The target is an endonuclease from Bacteroidota: MPVVFVYALKNDLNSEVYVGMTSELDRRLQEHNKGKNRYTKAFRPWKIFFSESHPDFISARVREKYLKTASGKNWLKKQPGFLS

The starting antibody Fv, numbered sequentially along each chain: VH: QVQLVESGGGVVRPGRSLRLSCAASGFTFSDYSMNWVRQAPGKGLEWVAYIFYNGKLKYYRDSVKGRFTISRDDSKNTLYLQMNSLRTEDTAVYYCAREHSPDPYEPDFNYGMGVWGLGTTVTVSS VL: DIVMTQSPLSLSVTPGEPASISCRSSQSVVDDGGDSRLDWYLQKPGHSPQLLIYLASNRFSGVPDRFSGSGSGTEYTLKISRVEAEDVGVYYCMQSLDDKSTFGQGTKLEIK

A model of the two together, with the target as the first chain:
């Protein structure tokens, strides 16, 4: 069974954090930076500053939903990778 | 049992307003970008408006921009189209449509409108 | 706005024979990653539209393999290898490259 990642992106244009799920972090990042997502397209380039692996879709989904909330995004903005 | 059901259509005079609703069931509504598409009697399909799943990005066809507002209420699993200053050329069947996500594990990337409602009819006439 | 032009506008086909519908865009609908942002839809008589093809060539779930899409840049084609009675309806291409999506005018397919 493939590992599922929950990831967060940052950019240099604003303070927005984008949260998603993927089975392949590098491929997904390239897809965002190639403009394949209508929302993230406008603020390219993006970098992954946070990721965590999950053993299955259900656990990843629960975490992704939390991290997409205001509380979850505030937690992400306190992570070491957000400021570097 | 993925389902979209439109409501709120009717017969109104030019200059009036209507609010269309699209009730979603059988899927996690908050994960999906949504569209309104309309079809005038005997005519082709016409895209009207788009809203990104997080609600922060909205697009409109030029002929409705400033008059129509697309919105969503994820707590009610409902998509809306507020139609103000209606004109006779707005007469159509209005469909809501959910974008297709080809990878169920990665719903952020949508391609094509894979789920459609049955439509609700709006008639604007004097 | 990107104008989508379909040809022919009407098509009458003997069952079992192939059909081909073209769609031309006024400018390229290829994104920065090389994907053609071009979909095909079928609206059967009395029904809502249904997705057939996304990204120019990917069949939507449940669509028979007699339907295929191809093309690049500004020119796209939907092919039906063997037309069946259930394929009757109006076919639309649609681009979704930028902010505003636009449909072609439609191609009505009938059985002879």
């Amino acid at each position: 069974m493939p590992v599922v990642f929950v990831y967060a992106l940052k950019n240099d244009l604003n303070s927005e954090v984008y949260v998603g799920m993927t089975s392949e972090l590098d491929r997904r990042l390239q897809e965002h930076n190639k403009g394949k997502n209508r929302y993230t397209k406008a603020f390219r380039p993006w970098k992954i500053f946070f990721s965590e692996s999950h053993p299955d879709f259900i656990s990843a989904r629960v975490r992704e939903k939390y991290l997409k909330t205001a509380s979850g995004k505030n937690w992400l903005k306190k992570q070491p990778g957000f400021l570097s | 049992q993925v389902q979209l059901v439109e409501s709120g259509g009717g017969v109104v005079r030019p200059g009036r307003s209507l609010r269309l609703s699209c009730a979603a069931s059988g899927f996690t509504f908050s994960d999906y970008s949504m569209n309104w598409v309309r079809q005038a009697p005997g005519k082709g399909l016409e895209w009207v408006a788009y809203i990104f799943y997080n609600g922060k990005l909205k697009y409109y066809r030029d002929s409705v921009k400033g008059r129509f507002t697309i919105s969503r209420d994820d707590s009610k699993n409902t998509l809306y189209l507020q139609m103000n200053s209606l004109r006779t050329e707005d007469t159509a069947v209005y469909y809501c449509a959910r974008e297709h996500s080809p990878d169920p594990y990665e719903p952020d990337f949508n391609y094509g409108m894979g789920v459609w409602g049955l439509g609700t009819t709006v008639t604007v006439s004097s | 706005d990107i104008v989508m032009t379909q040809s022919p506008l009407s098509l009458s086909v003997t069952p079992g024979e192939p059909a081909s519908i073209s769609c031309r865009s006024s400018q390229s609908v290829v994104d920065d990653g090389g994907d053609s942002r071009l979909d095909w839809y079928l609206q059967k008589p009395g029904h809502s539209p249904q997705l057939l093809i996304y990204l120019a060539s990917n069949r939507f779930s449940g669509v028979p393999d007699r339907f295929s899409g191809s093309g690049s840049g500004t020119e796209y084609t939907l092919k039906i290898s063997r037309v069946e009675a259930e394929d009757v309806g109006v076919y639309y291409c649609m681009q979704s490259l930028d902010d505003k999506s636009t449909f072609g005018q439609g191609t009505k397919l009938e059985i002879k």

All structures and binding effects described here are computed predictions, not experimental findings.

What happens when heavy glutamate 106, in CDR-H3, is shortened to aspartate?

Result: a predicted loss against the starting design, which stays the reference. Both acids form a salt bridge with target Arg28, and aspartate also rests against target Thr22. Elsewhere, heavy Lys56 loses contact with target Tyr39. Since the charge is unchanged, the longer reach of glutamate may suit this site better.

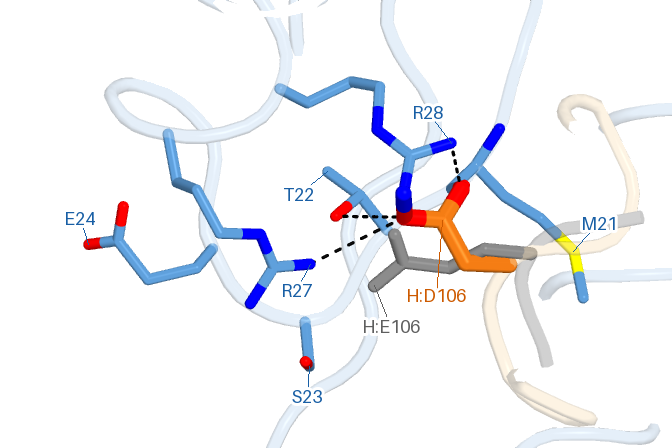
Heavy glutamate 106 (old side chain, gray) to aspartate (new, orange), with target Thr22, Arg27 and Arg28 in blue. Dashes in these pictures mark polar contacts in a single prediction; the description keeps to bonds found in a majority of the models.

How does heavy tyrosine 105 to arginine fare, one position earlier in the loop?

Result: it is predicted to be neutral and is not kept. Arginine lies against target Phe57 as tyrosine does, so this contact may not need an aromatic ring. Salt bridges from other binder residues to target Lys36, Arg38 and Lys41 disappear without an evident net cost.

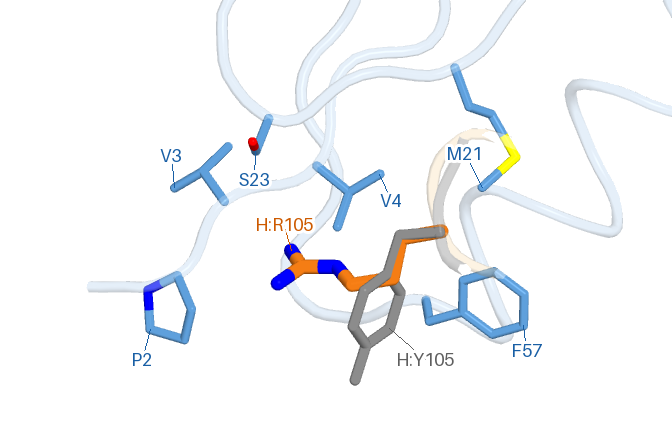
Heavy tyrosine 105 to arginine, with target Val4, Met21 and Phe57.

What about heavy leucine 57 to proline in CDR-H2, together with light leucine 97 to proline in CDR-L3?

Result: the pair is predicted to be harmful. Heavy Leu57 nestles against target Arg38 and Tyr39, whereas proline only grazes Arg38. Light Leu97 makes a backbone hydrogen bond to target Lys41, and its replacement has no lasting contact. Proline restricts the backbone and could distort either loop, so the blame cannot be assigned.

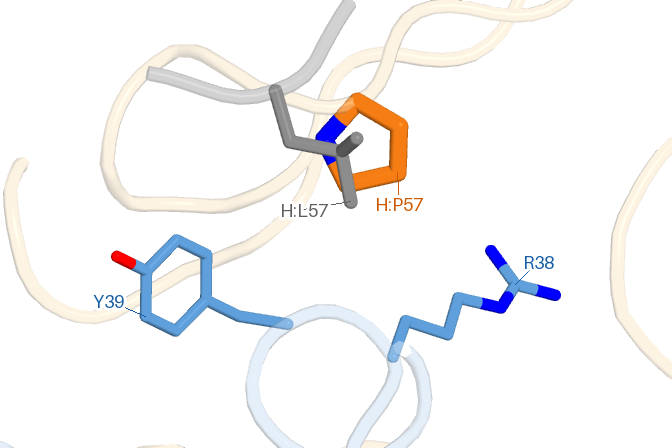
Heavy leucine 57 to proline, with target Arg38 and Tyr39.

What comes of pairing heavy aspartate 31 to glutamate in CDR-H1 with light aspartate 35 to asparagine in CDR-L1?

Result: this candidate shows a predicted loss. Heavy Glu31 preserves the salt bridge to target Arg61, but uncharged light Asn35 trades its bridge to target Lys36 for a faint contact. Light Asp31 loses its bridge to that lysine too. Weaker charge pairing there is a plausible cause, although neither substitution is tried alone.

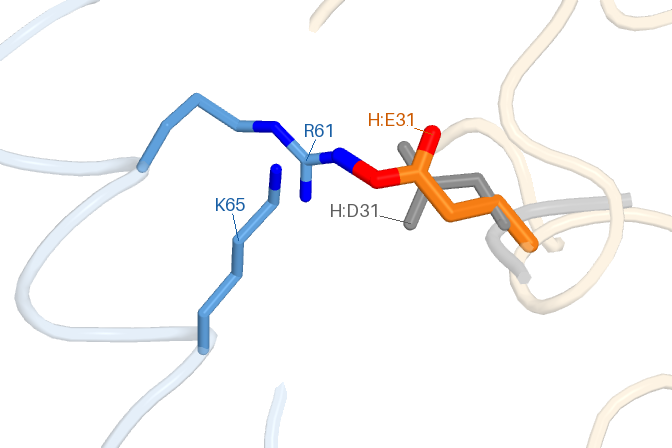
Heavy aspartate 31 to glutamate, with target Arg61 and Lys65.

What does heavy tyrosine 53 to aspartate do in CDR-H2?

Result: it is predicted to be beneficial, and this candidate becomes the reference. The contacts do not explain why. Tyrosine hydrogen bonds to target Tyr18, aspartate has no consistent partner, and salt bridges from heavy Glu99 to target Arg38 and from light Asp98 to target Lys41 vanish. One possibility is that extra negative charge suits a surface so rich in lysine and arginine.

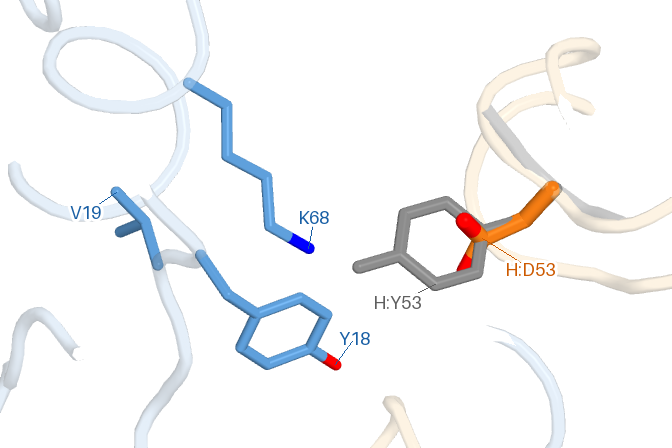
Heavy tyrosine 53 to aspartate, with target Tyr18, Val19 and Lys68.

With heavy Asp53 in place, what is the effect of light serine 101 to leucine in CDR-L3?

Result: no appreciable change is predicted, so serine stays. Either side chain only brushes target Arg38, leaving the larger hydrophobic group little apparent work to do. A backbone hydrogen bond to that arginine shifts from light Ser96 to light Asp99.

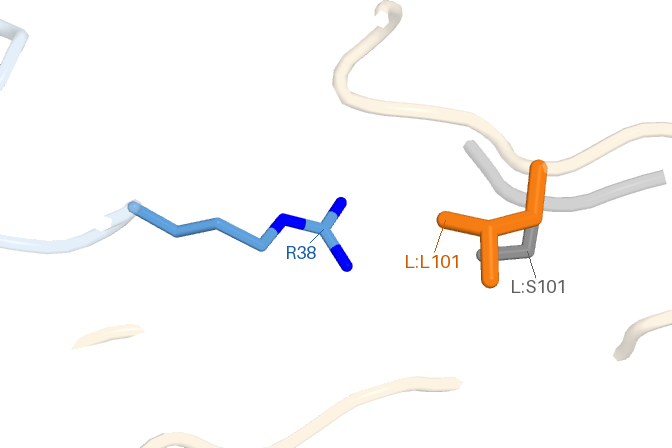
Light serine 101 to leucine, with target Arg38.

How does the design respond to light aspartate 32 to arginine in CDR-L1?

Result: the charge reversal is predicted to be deleterious. Both residues sit against target Lys34, but the salt bridge to target Arg44 gives way to a close approach of positive charges. Swapping attraction for repulsion is the likely explanation.

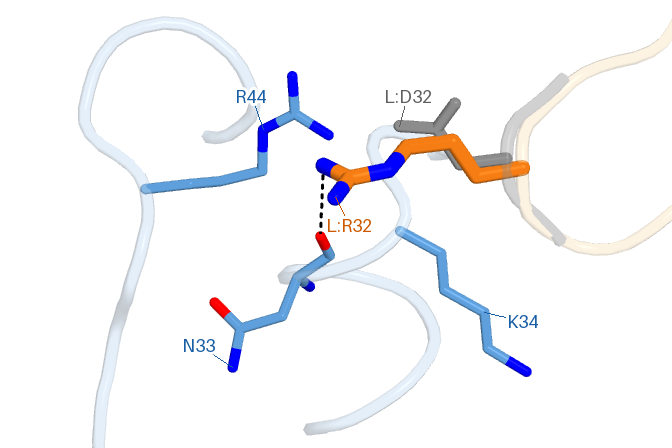
Light aspartate 32 to arginine, with target Lys34 and Arg44.

What follows from heavy tyrosine 50 to aspartate in CDR-H2?

Result: a large predicted loss. Tyrosine lies against target Arg38, and with aspartate the antibody can no longer be placed on the target with confidence. An acid might seem a natural partner for arginine, but the broad face of a ring may matter more here than an opposite charge.

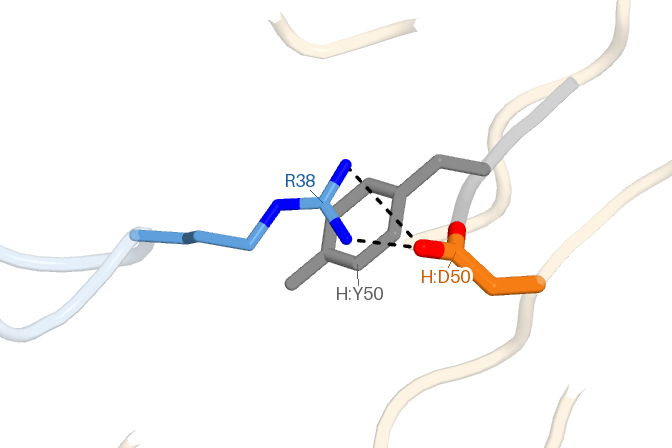
Heavy tyrosine 50 to aspartate, with target Arg38.

And heavy phenylalanine 52 to tyrosine, in the same loop?

Result: a predicted gain, so heavy Tyr52 joins heavy Asp53 in the reference. The ring keeps its contacts with target Asn37 and Tyr39, and the residue now also hydrogen bonds to target Tyr18 and Asn37. The added hydroxyl probably helps by finding polar partners without giving up the existing fit.

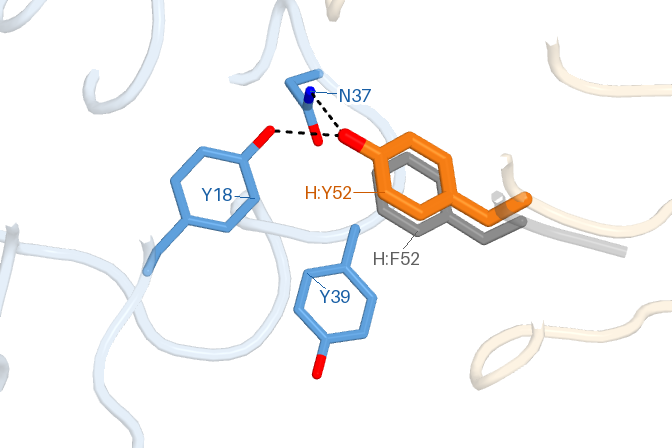
Heavy phenylalanine 52 to tyrosine, with target Tyr18, Asn37 and Tyr39.

Back in CDR-L3, how does light serine 101 to asparagine compare?

Result: it is predicted to be neutral, and the reference is unchanged. In this reference serine hydrogen bonds to target Arg38, and asparagine does the same. One small polar side chain appears to stand in for the other.

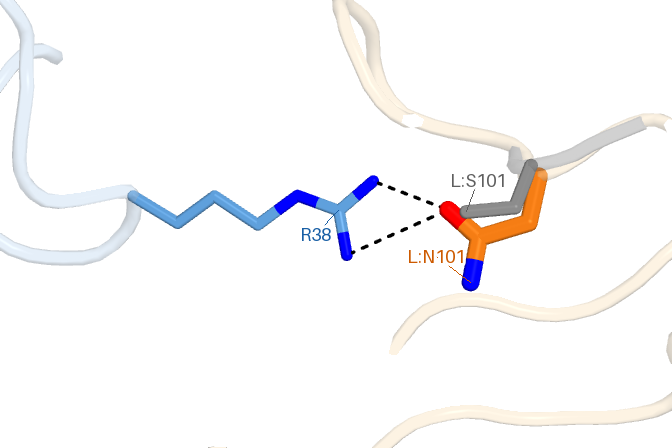
Light serine 101 to asparagine, with target Arg38.

What if the substitution is heavy tyrosine 50 to leucine?

Result: it is predicted to be strongly deleterious. As with aspartate, no reliable bound arrangement emerges, so there are no new contacts to interpret. Neither an acid nor an aliphatic group replaces tyrosine against target Arg38. That suggests a need for the flat aromatic ring, a common partner for arginine, though the hydroxyl could matter too.

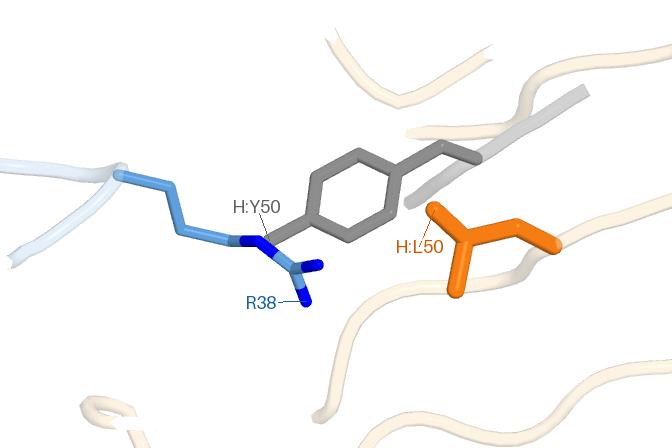
Heavy tyrosine 50 to leucine, with target Arg38.

What does light serine 96 to tyrosine do in CDR-L3?

Result: it is predicted to be harmless but no help, and is left out. Serine makes a backbone hydrogen bond to target Arg38, while tyrosine has only a glancing contact with it. That bond seems dispensable, or its loss is offset in a way the contacts do not show.

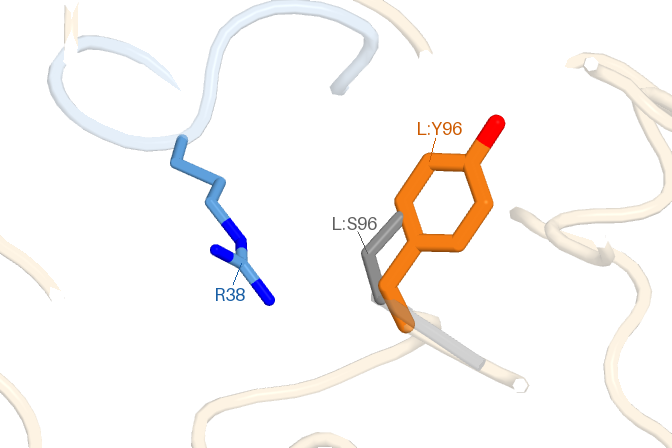
Light serine 96 to tyrosine, with target Arg38.

How does light aspartate 31 to lysine play out in CDR-L1?

Result: the predicted loss is large. Aspartate only skims target Lys36 in the reference, but lysine brings a positive charge near target Lys41. Light Arg37 also ends up close to target Arg38, and light Gly33 loses its backbone hydrogen bond with target Lys34. Repulsion probably outweighs the restored salt bridge from heavy Glu99 to target Arg38. Even a position with little direct contact can be sensitive to charge.

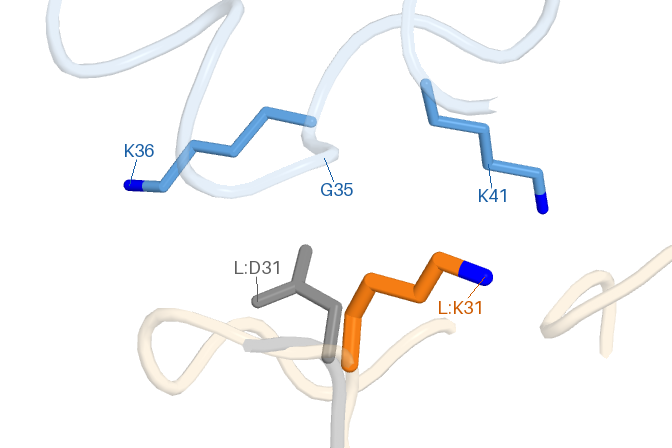
Light aspartate 31 to lysine, with target Lys36 and Lys41.

What is the effect of heavy aspartate 108 to tyrosine in CDR-H3?

Result: this substitution is predicted to be harmful. Aspartate hydrogen bonds to target Tyr18 and forms a salt bridge with target Lys68, despite lying near the like charge of target Glu64. Tyrosine keeps the backbone hydrogen bond to target Asn37 but exchanges the other interactions for hydrogen bonds to target Arg61 and Glu64. These apparently do not repay what is lost.

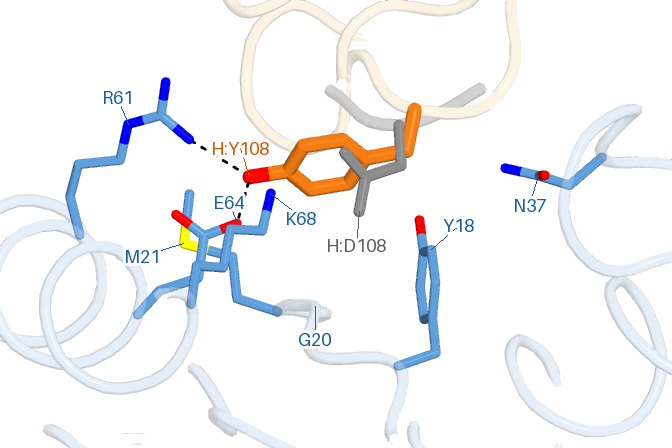
Heavy aspartate 108 to tyrosine, with target Tyr18, Asn37, Arg61, Glu64 and Lys68.

What happens when heavy asparagine 110 to tyrosine, in CDR-H3, accompanies light serine 101 to asparagine?

Result: the pair is predicted to be helpful, and both substitutions enter the reference. Neither residue at heavy 110 makes sustained contact with the target, and light 101 keeps its hydrogen bond to target Arg38. Nearby, heavy Pro107 gains a contact with target Met21 and a backbone hydrogen bond to target Arg28, while light Gly33 loses its bond to target Lys34. Light Asn101 alone is predicted to be neutral, so heavy Tyr110 may act by shaping its loop, with or without help from the asparagine.

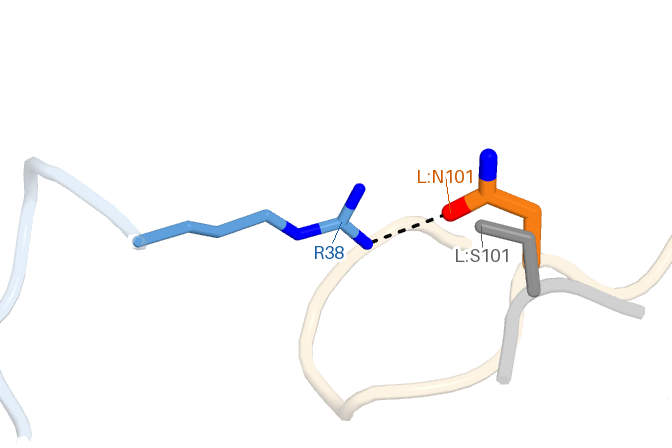
Light serine 101 to asparagine, shown with target Arg38.

This candidate is the best overall, with a confidently modelled interface and a large predicted gain over the start. It carries heavy tyrosine 53 to aspartate, heavy phenylalanine 52 to tyrosine, heavy asparagine 110 to tyrosine and light serine 101 to asparagine.

Its sequence: VH: QVQLVESGGGVVRPGRSLRLSCAASGFTFSDYSMNWVRQAPGKGLEWVAYIYDNGKLKYYRDSVKGRFTISRDDSKNTLYLQMNSLRTEDTAVYYCAREHSPDPYEPDFYYGMGVWGLGTTVTVSS VL: DIVMTQSPLSLSVTPGEPASISCRSSQSVVDDGGDSRLDWYLQKPGHSPQLLIYLASNRFSGVPDRFSGSGSGTEYTLKISRVEAEDVGVYYCMQSLDDKNTFGQGTKLEIK

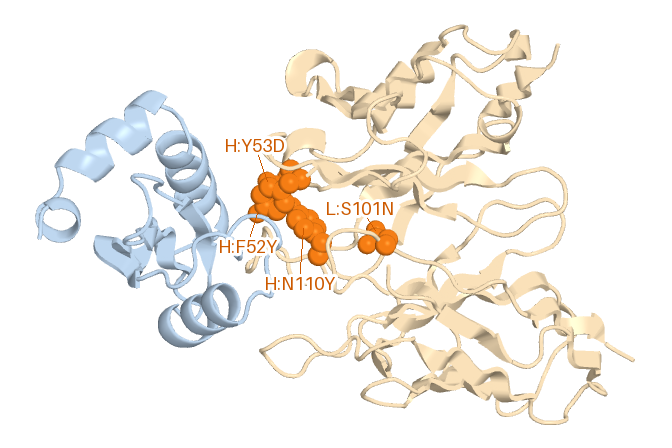
The final complex, with the target in pale blue, the binder in pale orange and side chains that differ from the start as orange spheres.

For this target, the predictions favor aromatic side chains against the loop holding its Asn37, Arg38 and Tyr39. Tyrosine is strongly preferred over aspartate or leucine at heavy 50, and over phenylalanine, by a smaller margin, at heavy 52. Heavy Leu57 lies along the same loop. Heavy Phe109 spans a patch that includes target Arg28, His32 and Lys36, though no candidate tests its importance.

Around those contacts, the predictions favor acids facing the target's basic residues: glutamate at heavy 106 for Arg27 and Arg28, aspartate at heavy 108 for Lys68, and aspartate at light 32 for Arg44. The best design also keeps light Asp31 and Asp35 beside target Lys36, and heavy Asp31 paired with target Arg61 and Lys65. Heavy Asp53 is favored without steady contact, as is heavy Tyr110 in the company of light Asn101. Heavy 105, light 96 and light 101 tolerate the alternatives tried.

The predictions argue against removing heavy Tyr50, placing positive charge at light 31 or 32, shortening heavy Glu106 and trading heavy Asp108 for tyrosine. They also disfavor prolines at heavy 57 and light 97 together, and heavy Glu31 combined with light Asn35.